The target was an endonuclease domain-containing protein from Gordonia, or possibly one domain of it: MTTEKLCKECGAPDARWPGPRCYSHHARRKRAMAAQSHRRHVQRAYDLADGEYDRLLVAQGGRCAICLRRPPRNRRLAVDHDHDTGEVRGLLCTDCNRILLGRWSLAALRRAIAYLTNPPTRDILTPEAEQC

The starting design was a helical minibinder of 86 residues: MTLKEQFEQEKRRVKRNARRNMRAAMATGDFRVILIADTQGLIASAELELAMVRSEPPTEIRREVEAEILADLAMLREDLAMVRSQ

The site spanned three parts of the target. A loop and helix displayed the aromatic W17 and Y23 alongside S24, H25, R28 and R31. A second loop, from R69 to R75, was rich in arginine and proline, and a helical patch presented D95 and I99. All structures and shifts in binding described here came from computation, and none was measured. Each mutant was built on, and compared with, the best design so far, called the baseline.

Placing F7Y/D38F in the starting design was predicted to be highly unfavorable to binding. Binder F7 had rested against target W17 and Y23, and binder D38 had formed a salt bridge with target R75, despite lying near the like-charged target D95. The changes added a hydroxyl to the first contact and removed the charge from the second. No reliable pose emerged, so the damage could not be assigned to either.

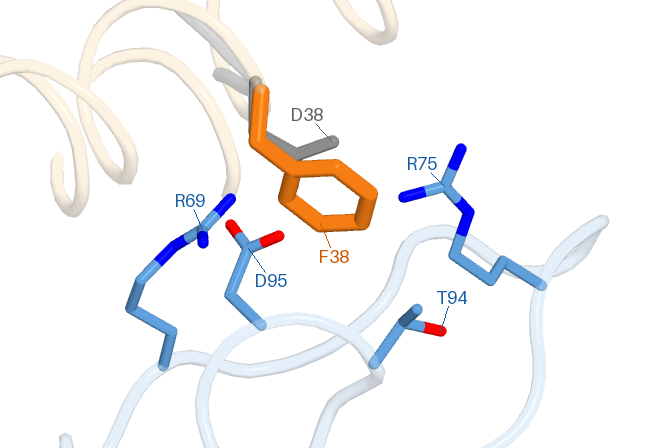
D38F is overlaid on the earlier pose near target R69, R75 and D95, with the old side chain gray, the new one orange and target residues blue. Dashes in these pictures mark polar contacts in a single prediction; only those that persist from model to model count as bonds in the text.

The L42G/E68S mutant was expected to bind far less avidly than the baseline. Binder L42 had covered target P72 and R75, while binder E68 had paired with target R28, R31 and R73. Glycine offers no side chain and tends to loosen a helix, and serine is short and neutral. Either could have contributed, but the complex could not be modelled with confidence.

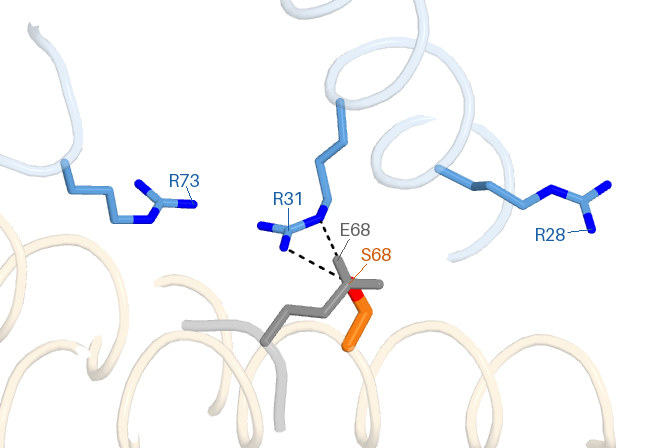
E68S is shown with target R28, R31 and R73.

Following F31I/D38E, the complex showed severely impaired binding in the prediction. Binder F31 had only grazed target D95, and glutamate retained the charge with which binder D38 had engaged target R75. The pose again became uncertain. Conserving that charge was not enough in this pair, although the loss of the aromatic ring may have mattered as much as the longer acid.

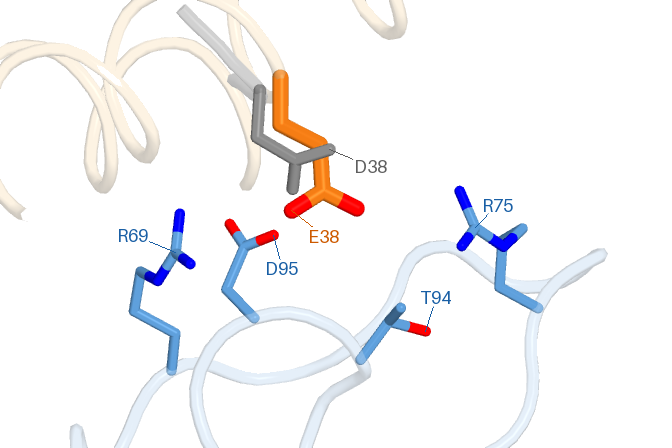
D38E is shown with target R69, R75 and D95.

On its own, E56Q appeared unfavorable to predicted binding. From the loop between the binder's second and third helices, E56 had hydrogen-bonded to the backbone of target Y23 and S24 and to the S24 side chain. Glutamine still leaned on Y23 but made none of those bonds, and binder S55 lost its backbone bond to target R16. The amide apparently gave up a polar anchor without supplying a replacement.

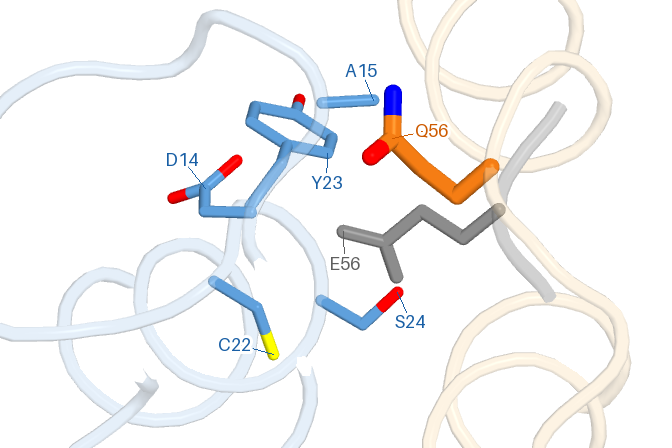
E56Q is shown with target C22, Y23 and S24.

The E56F/R62N mutant was predicted to bind more avidly, and it became the baseline. Phenylalanine also gave up the glutamate's hydrogen bonds, but it spread across target D14, R16, W17 and Y23. On the binder's third helix, N62 hydrogen-bonded to target S24, which the arginine had scarcely reached. A broad ring plausibly suited this aromatic surface, and dropping a positive charge may have helped near so many target arginines, though the two effects were not separated.

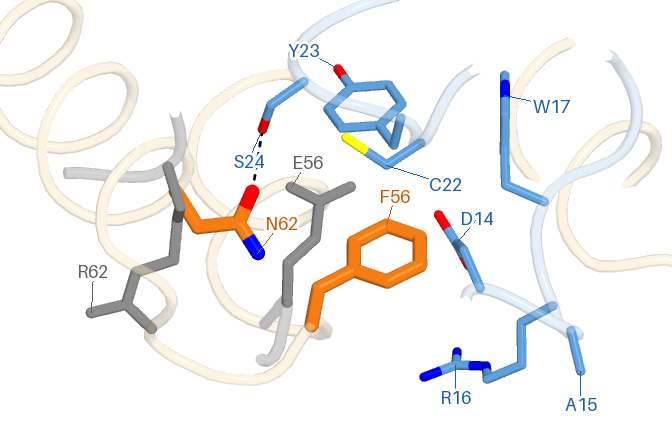
E56F/R62N is shown with target D14, R16, W17, Y23 and S24.

After L3Q/I61N, modelled binding fell sharply. Binder L3 had lain against target R16, and glutamine nearly lost that contact. Binder I61 had packed against target S24 and H25, whereas asparagine hydrogen-bonded to both and to R28. Meanwhile, binder E64 lost its salt bridge to target R28, and binder F7 left target W17. The new hydrogen bonds, which must compete with water, seemingly did not repay these losses.

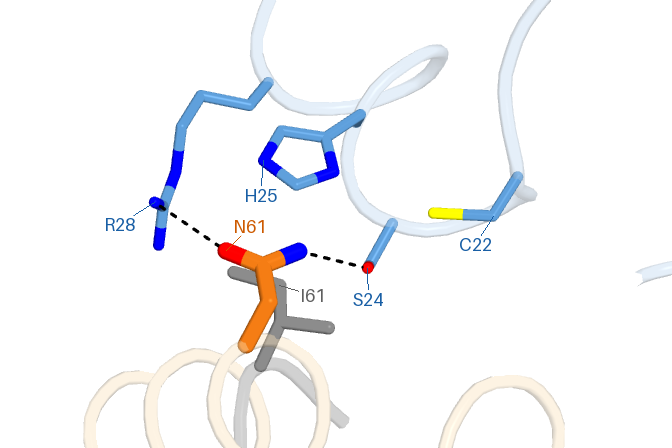
I61N is shown with target S24, H25 and R28.

In the model, F31Q/I69E was strongly unfavorable. In this baseline, binder F31 lay on target I99 and R103, and glutamine kept only a faint contact with I99. Binder E69 gained a salt bridge to target R31, as did binder E68 and D72, but binder F7 slipped off target Y23 and binder M75 off target P72. Extra charge pairing apparently could not offset the lost nonpolar contact.

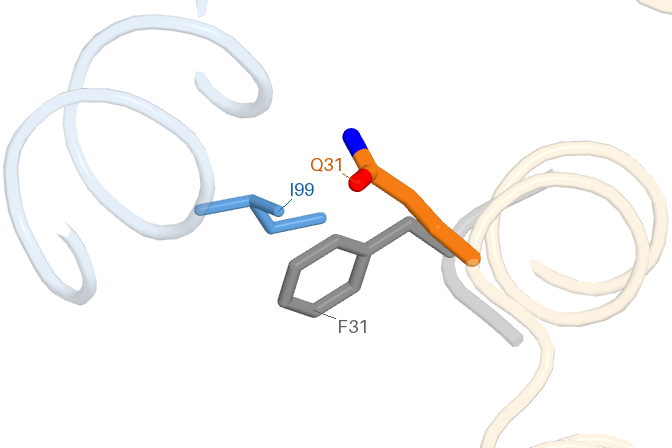
F31Q is shown beside target I99, with the old binder laid onto the new pose.

The M52E/E78R mutant was likely, by calculation, to bind much more weakly. Binder M52 had bridged target W17 and Y23. Glutamate kept Y23 and hydrogen-bonded to it, but let go of W17. At binder position 78, charge reversal ended a salt bridge with target R69 and left no lasting contact. Both an acid against aromatic rings and an arginine facing an arginine-rich loop were plausible liabilities.

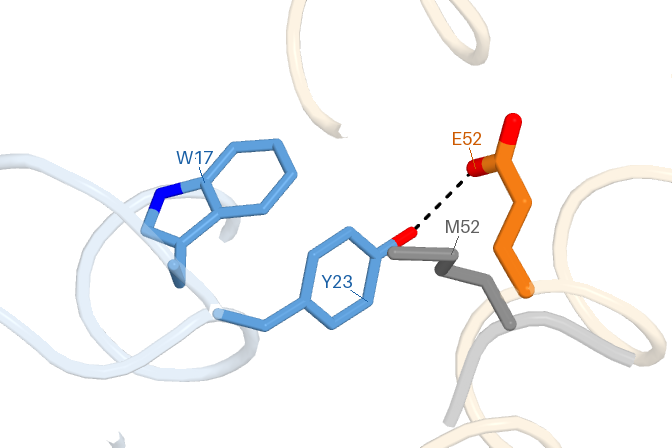
M52E is shown with target W17 and Y23.

Following D79Y alone, predicted binding was greatly impaired. Binder D79 had both packed against target R69 and formed a salt bridge with it. With tyrosine there was no dependable pose to examine. The bulky ring may have been hard to accommodate beside this loop.

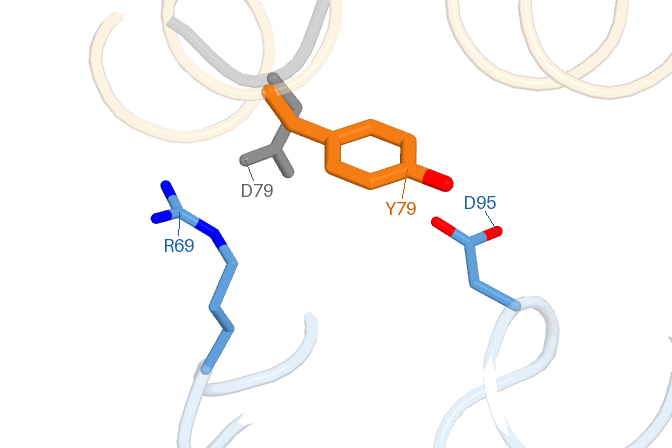
D79Y is overlaid on the earlier pose near target R69 and D95.

Introducing E68M/L76I seemed very unfavorable to computed binding. Binder E68 had paired with target R28 and lain along R73, whereas methionine only packed against target R31. Binder L76 had rested on target P72, but isoleucine, which branches closer to the backbone, made no stable contact. Binder D72 also lost its packing on target P72, and binder D79 its salt bridge to target R69, suggesting a weaker hold on the whole loop.

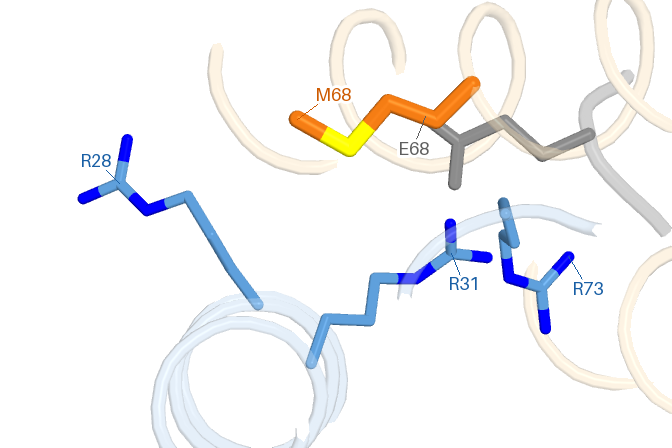
E68M is shown with target R28, R31 and R73.

The L35R/I69L mutant was expected to bind less avidly than the baseline. Binder L35 had touched target D95 and I99. Arginine formed a salt bridge with D95, but lost I99 and brought its charge close to target R69. Leucine at binder position 69 remained as marginal as isoleucine had been. Repulsion and lost packing probably outweighed the new ion pair.

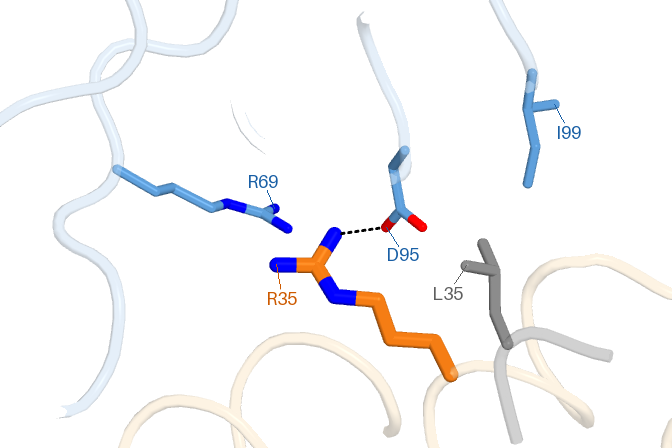
L35R is shown with target R69, D95 and I99.

With K4E/I61L, the complex showed a large predicted loss of binding. The changed residues kept their partners, binder E4 lying on target W17 and P18, and binder L61 on target S24 and H25, so their own contacts did not explain the result. Nearby, however, binder E64 and E68 both lost salt bridges to target R28, perhaps because the third helix sat differently.

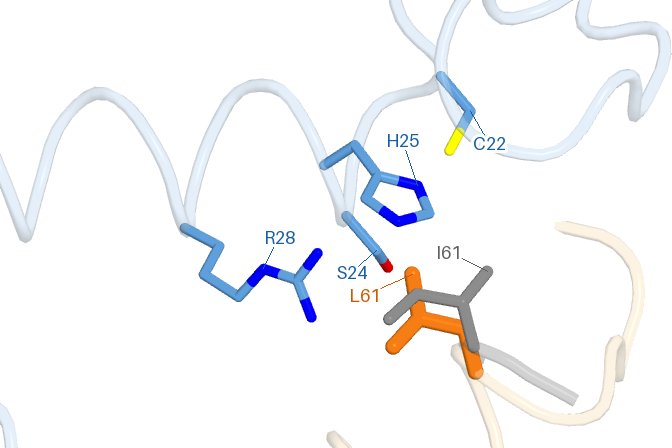
I61L is shown with target S24, H25 and R28.

F31W/E49I was computed to be deeply unfavorable in this baseline. Binder F31 had covered target I99 and R103, and binder E49 had formed a salt bridge with target R73 and a hydrogen bond with N74. Tryptophan demands more room, and isoleucine can make neither polar interaction. No trustworthy pose was obtained to distinguish these explanations.

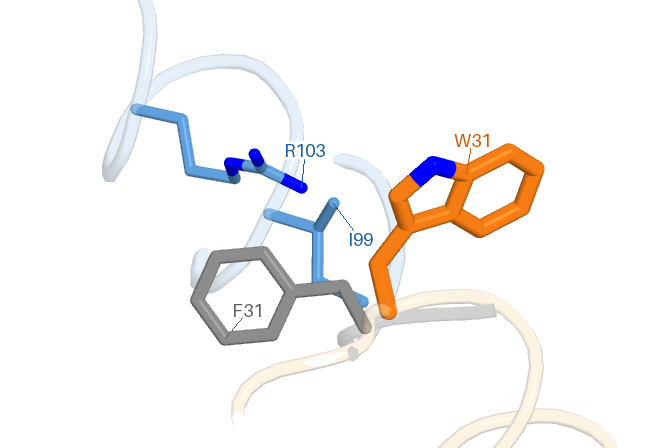
F31W is overlaid on the earlier pose near target I99 and R103.

The D79Q mutant was predicted to bind more tightly, and it was carried forward. Glutamine surrendered the salt bridge to target R69 but still packed against that residue, and it added a hydrogen bond to the backbone of target R70. Farther away, binder M26 met target I99 and binder F31 met target D95 and C96, while binder F56 lost target W17. Charge was therefore dispensable at this position. Unlike tyrosine, a slender amide seemed able to fit beside the loop and reach its backbone.

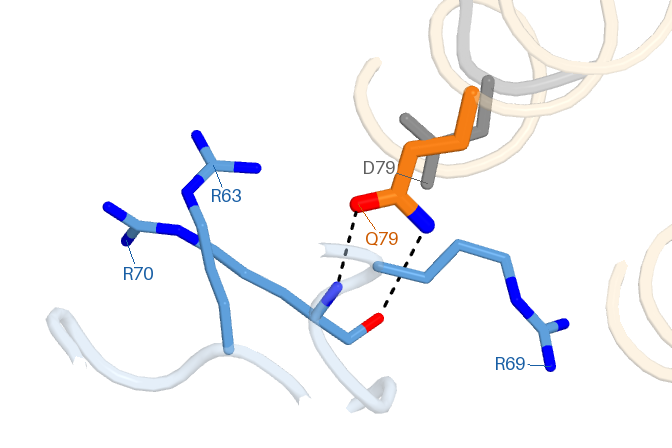
D79Q is shown with target R63, R69 and R70, with the old binder laid onto the new pose.

Following V65H/I69T, the complex showed improved binding in the model, and both changes joined the baseline. Binder V65 had touched target S24, whereas histidine packed against both Y23 and S24 and hydrogen-bonded to the serine. Binder T69 hydrogen-bonded to target R73, which isoleucine had only brushed. Binder F56 regained target W17, although binder N62 lost its bond to target S24 and binder E68 its bridge to target R28. Both new side chains seemed to suit the polar surfaces they faced, but neither was tested alone.

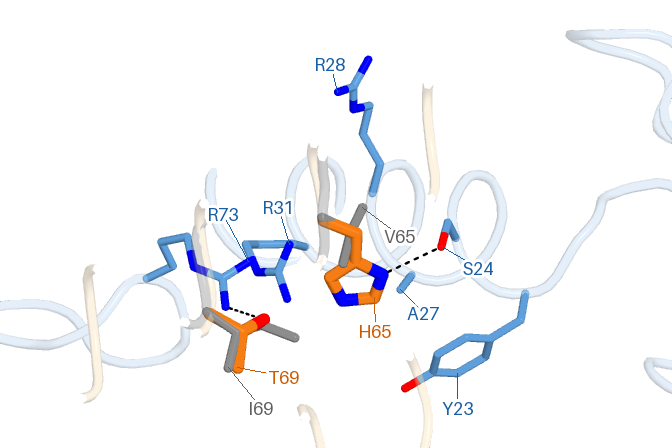
V65H/I69T is shown with target Y23, S24, R28, R31 and R73.

The single change E68W appeared unfavorable to modelled binding. Tryptophan still lay against target R73 but could not keep the glutamate's salt bridge. Binder E49, T69 and D72 also lost contacts with that arginine. Together with the serine and methionine mutants, this suggested that an acid at binder position 68 helped organize the interface among the target's arginines.

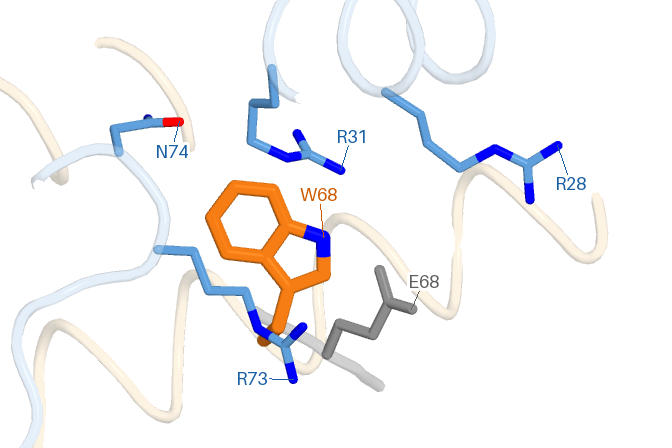
E68W is shown with target R28, R31, R73 and N74.

The I61T/L76D mutant was expected to bind far less avidly. Binder T61 stayed on target S24 and H25 and hydrogen-bonded to the histidine, but lost the isoleucine's contact with target R28. Binder D76 hardly reached target P72, whose nonpolar ring is a poor partner for a carboxylate. Binder M26 and F31 also lost the contacts that had arrived with D79Q.

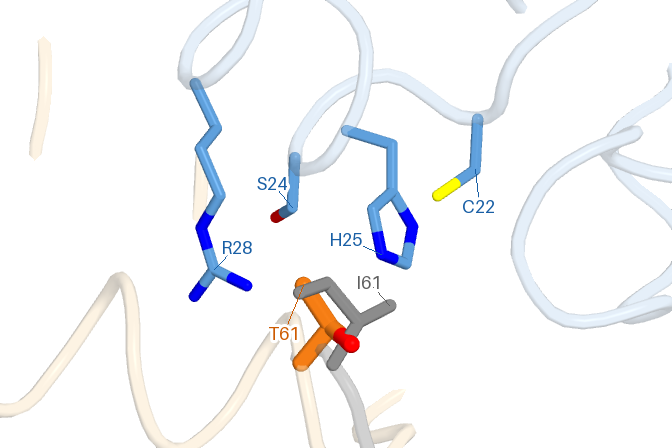
I61T is shown with target S24, H25 and R28.

After L3E/T69Q, predicted binding was essentially unchanged, and the baseline was retained. Binder E3 preserved the packing against target R16 and added a salt bridge. Binder Q69 lost the threonine's hydrogen bond to target R73, and binder E49 and E68 exchanged their bridges to R73 for contacts with target Y23 and R28, respectively. The gains and losses may have cancelled.

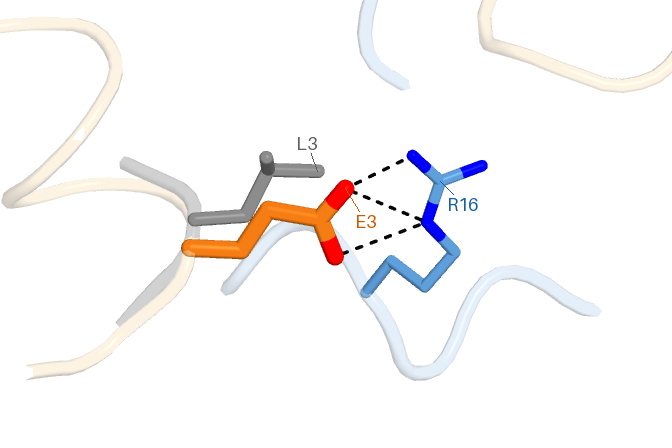
L3E is shown with target R16.

When placed in the baseline, M75R/L76F was predicted to be unfavorable. Binder M75 had lain across target R70 and P72, and the arginine replacing it traded that packing for a hydrogen bond to the R70 backbone. Binder F76 stayed on target P72, but binder M26 and F31 again lost contacts on the helical patch. Reduced packing and added positive charge beside a basic loop may have contributed, as may the larger ring.

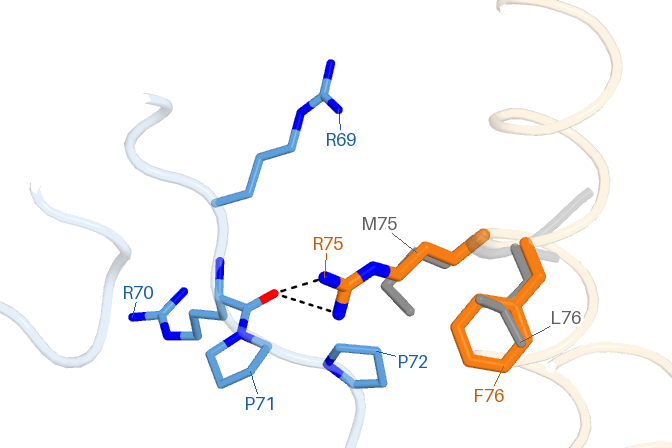
M75R/L76F is shown with target R69, R70, P71 and P72, with the old binder laid onto the new pose.

The best design carried E56F/R62N/V65H/I69T/D79Q, had a confidently modelled interface, and was predicted to bind far better than the start: MTLKEQFEQEKRRVKRNARRNMRAAMATGDFRVILIADTQGLIASAELELAMVRSFPPTEINREHEAETLADLAMLREQLAMVRSQ

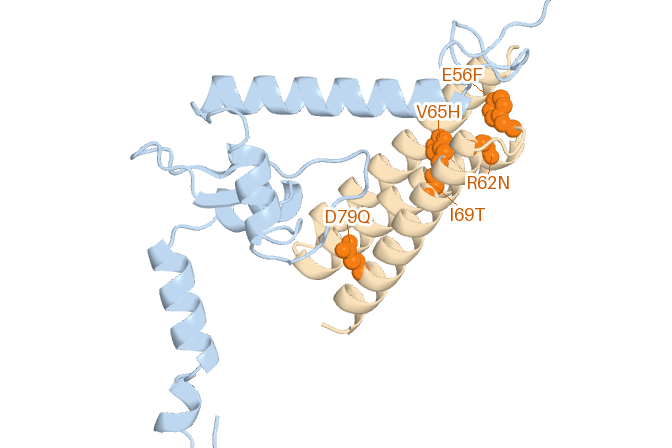
The final complex is shown with the target pale blue, the binder pale orange and the side chains that differ from the start as orange spheres.

Taken together, the predictions favored a binder that covered the target's exposed rings and offered acids to its arginines. Around target W17 and Y23, this meant nonpolar binder residues F7, M52 and F56. Binder I61 and H65 seated the third helix at target S24, while binder L42, M75 and L76 covered target P72. On the helical patch, binder M26, F31 and I34 met target I99, with L35 beside target D95. Every mutant that replaced binder F31, I61 or L76 fared worse, although each carried a second change.

The favored polar contacts depended on position. Binder D38 paired with target R69 and R75, binder E64 with target R28, and binder E49, E68 and D72 with target R73, where T69 added a hydrogen bond. At binder position 79, neutral glutamine reaching the target backbone was preferred to aspartate. The predictions argued against tyrosine there, against removing the acid at 68, and against glutamine at 56. More tentatively, they disfavored new arginines facing the basic loop and polar contacts gained at the expense of established packing.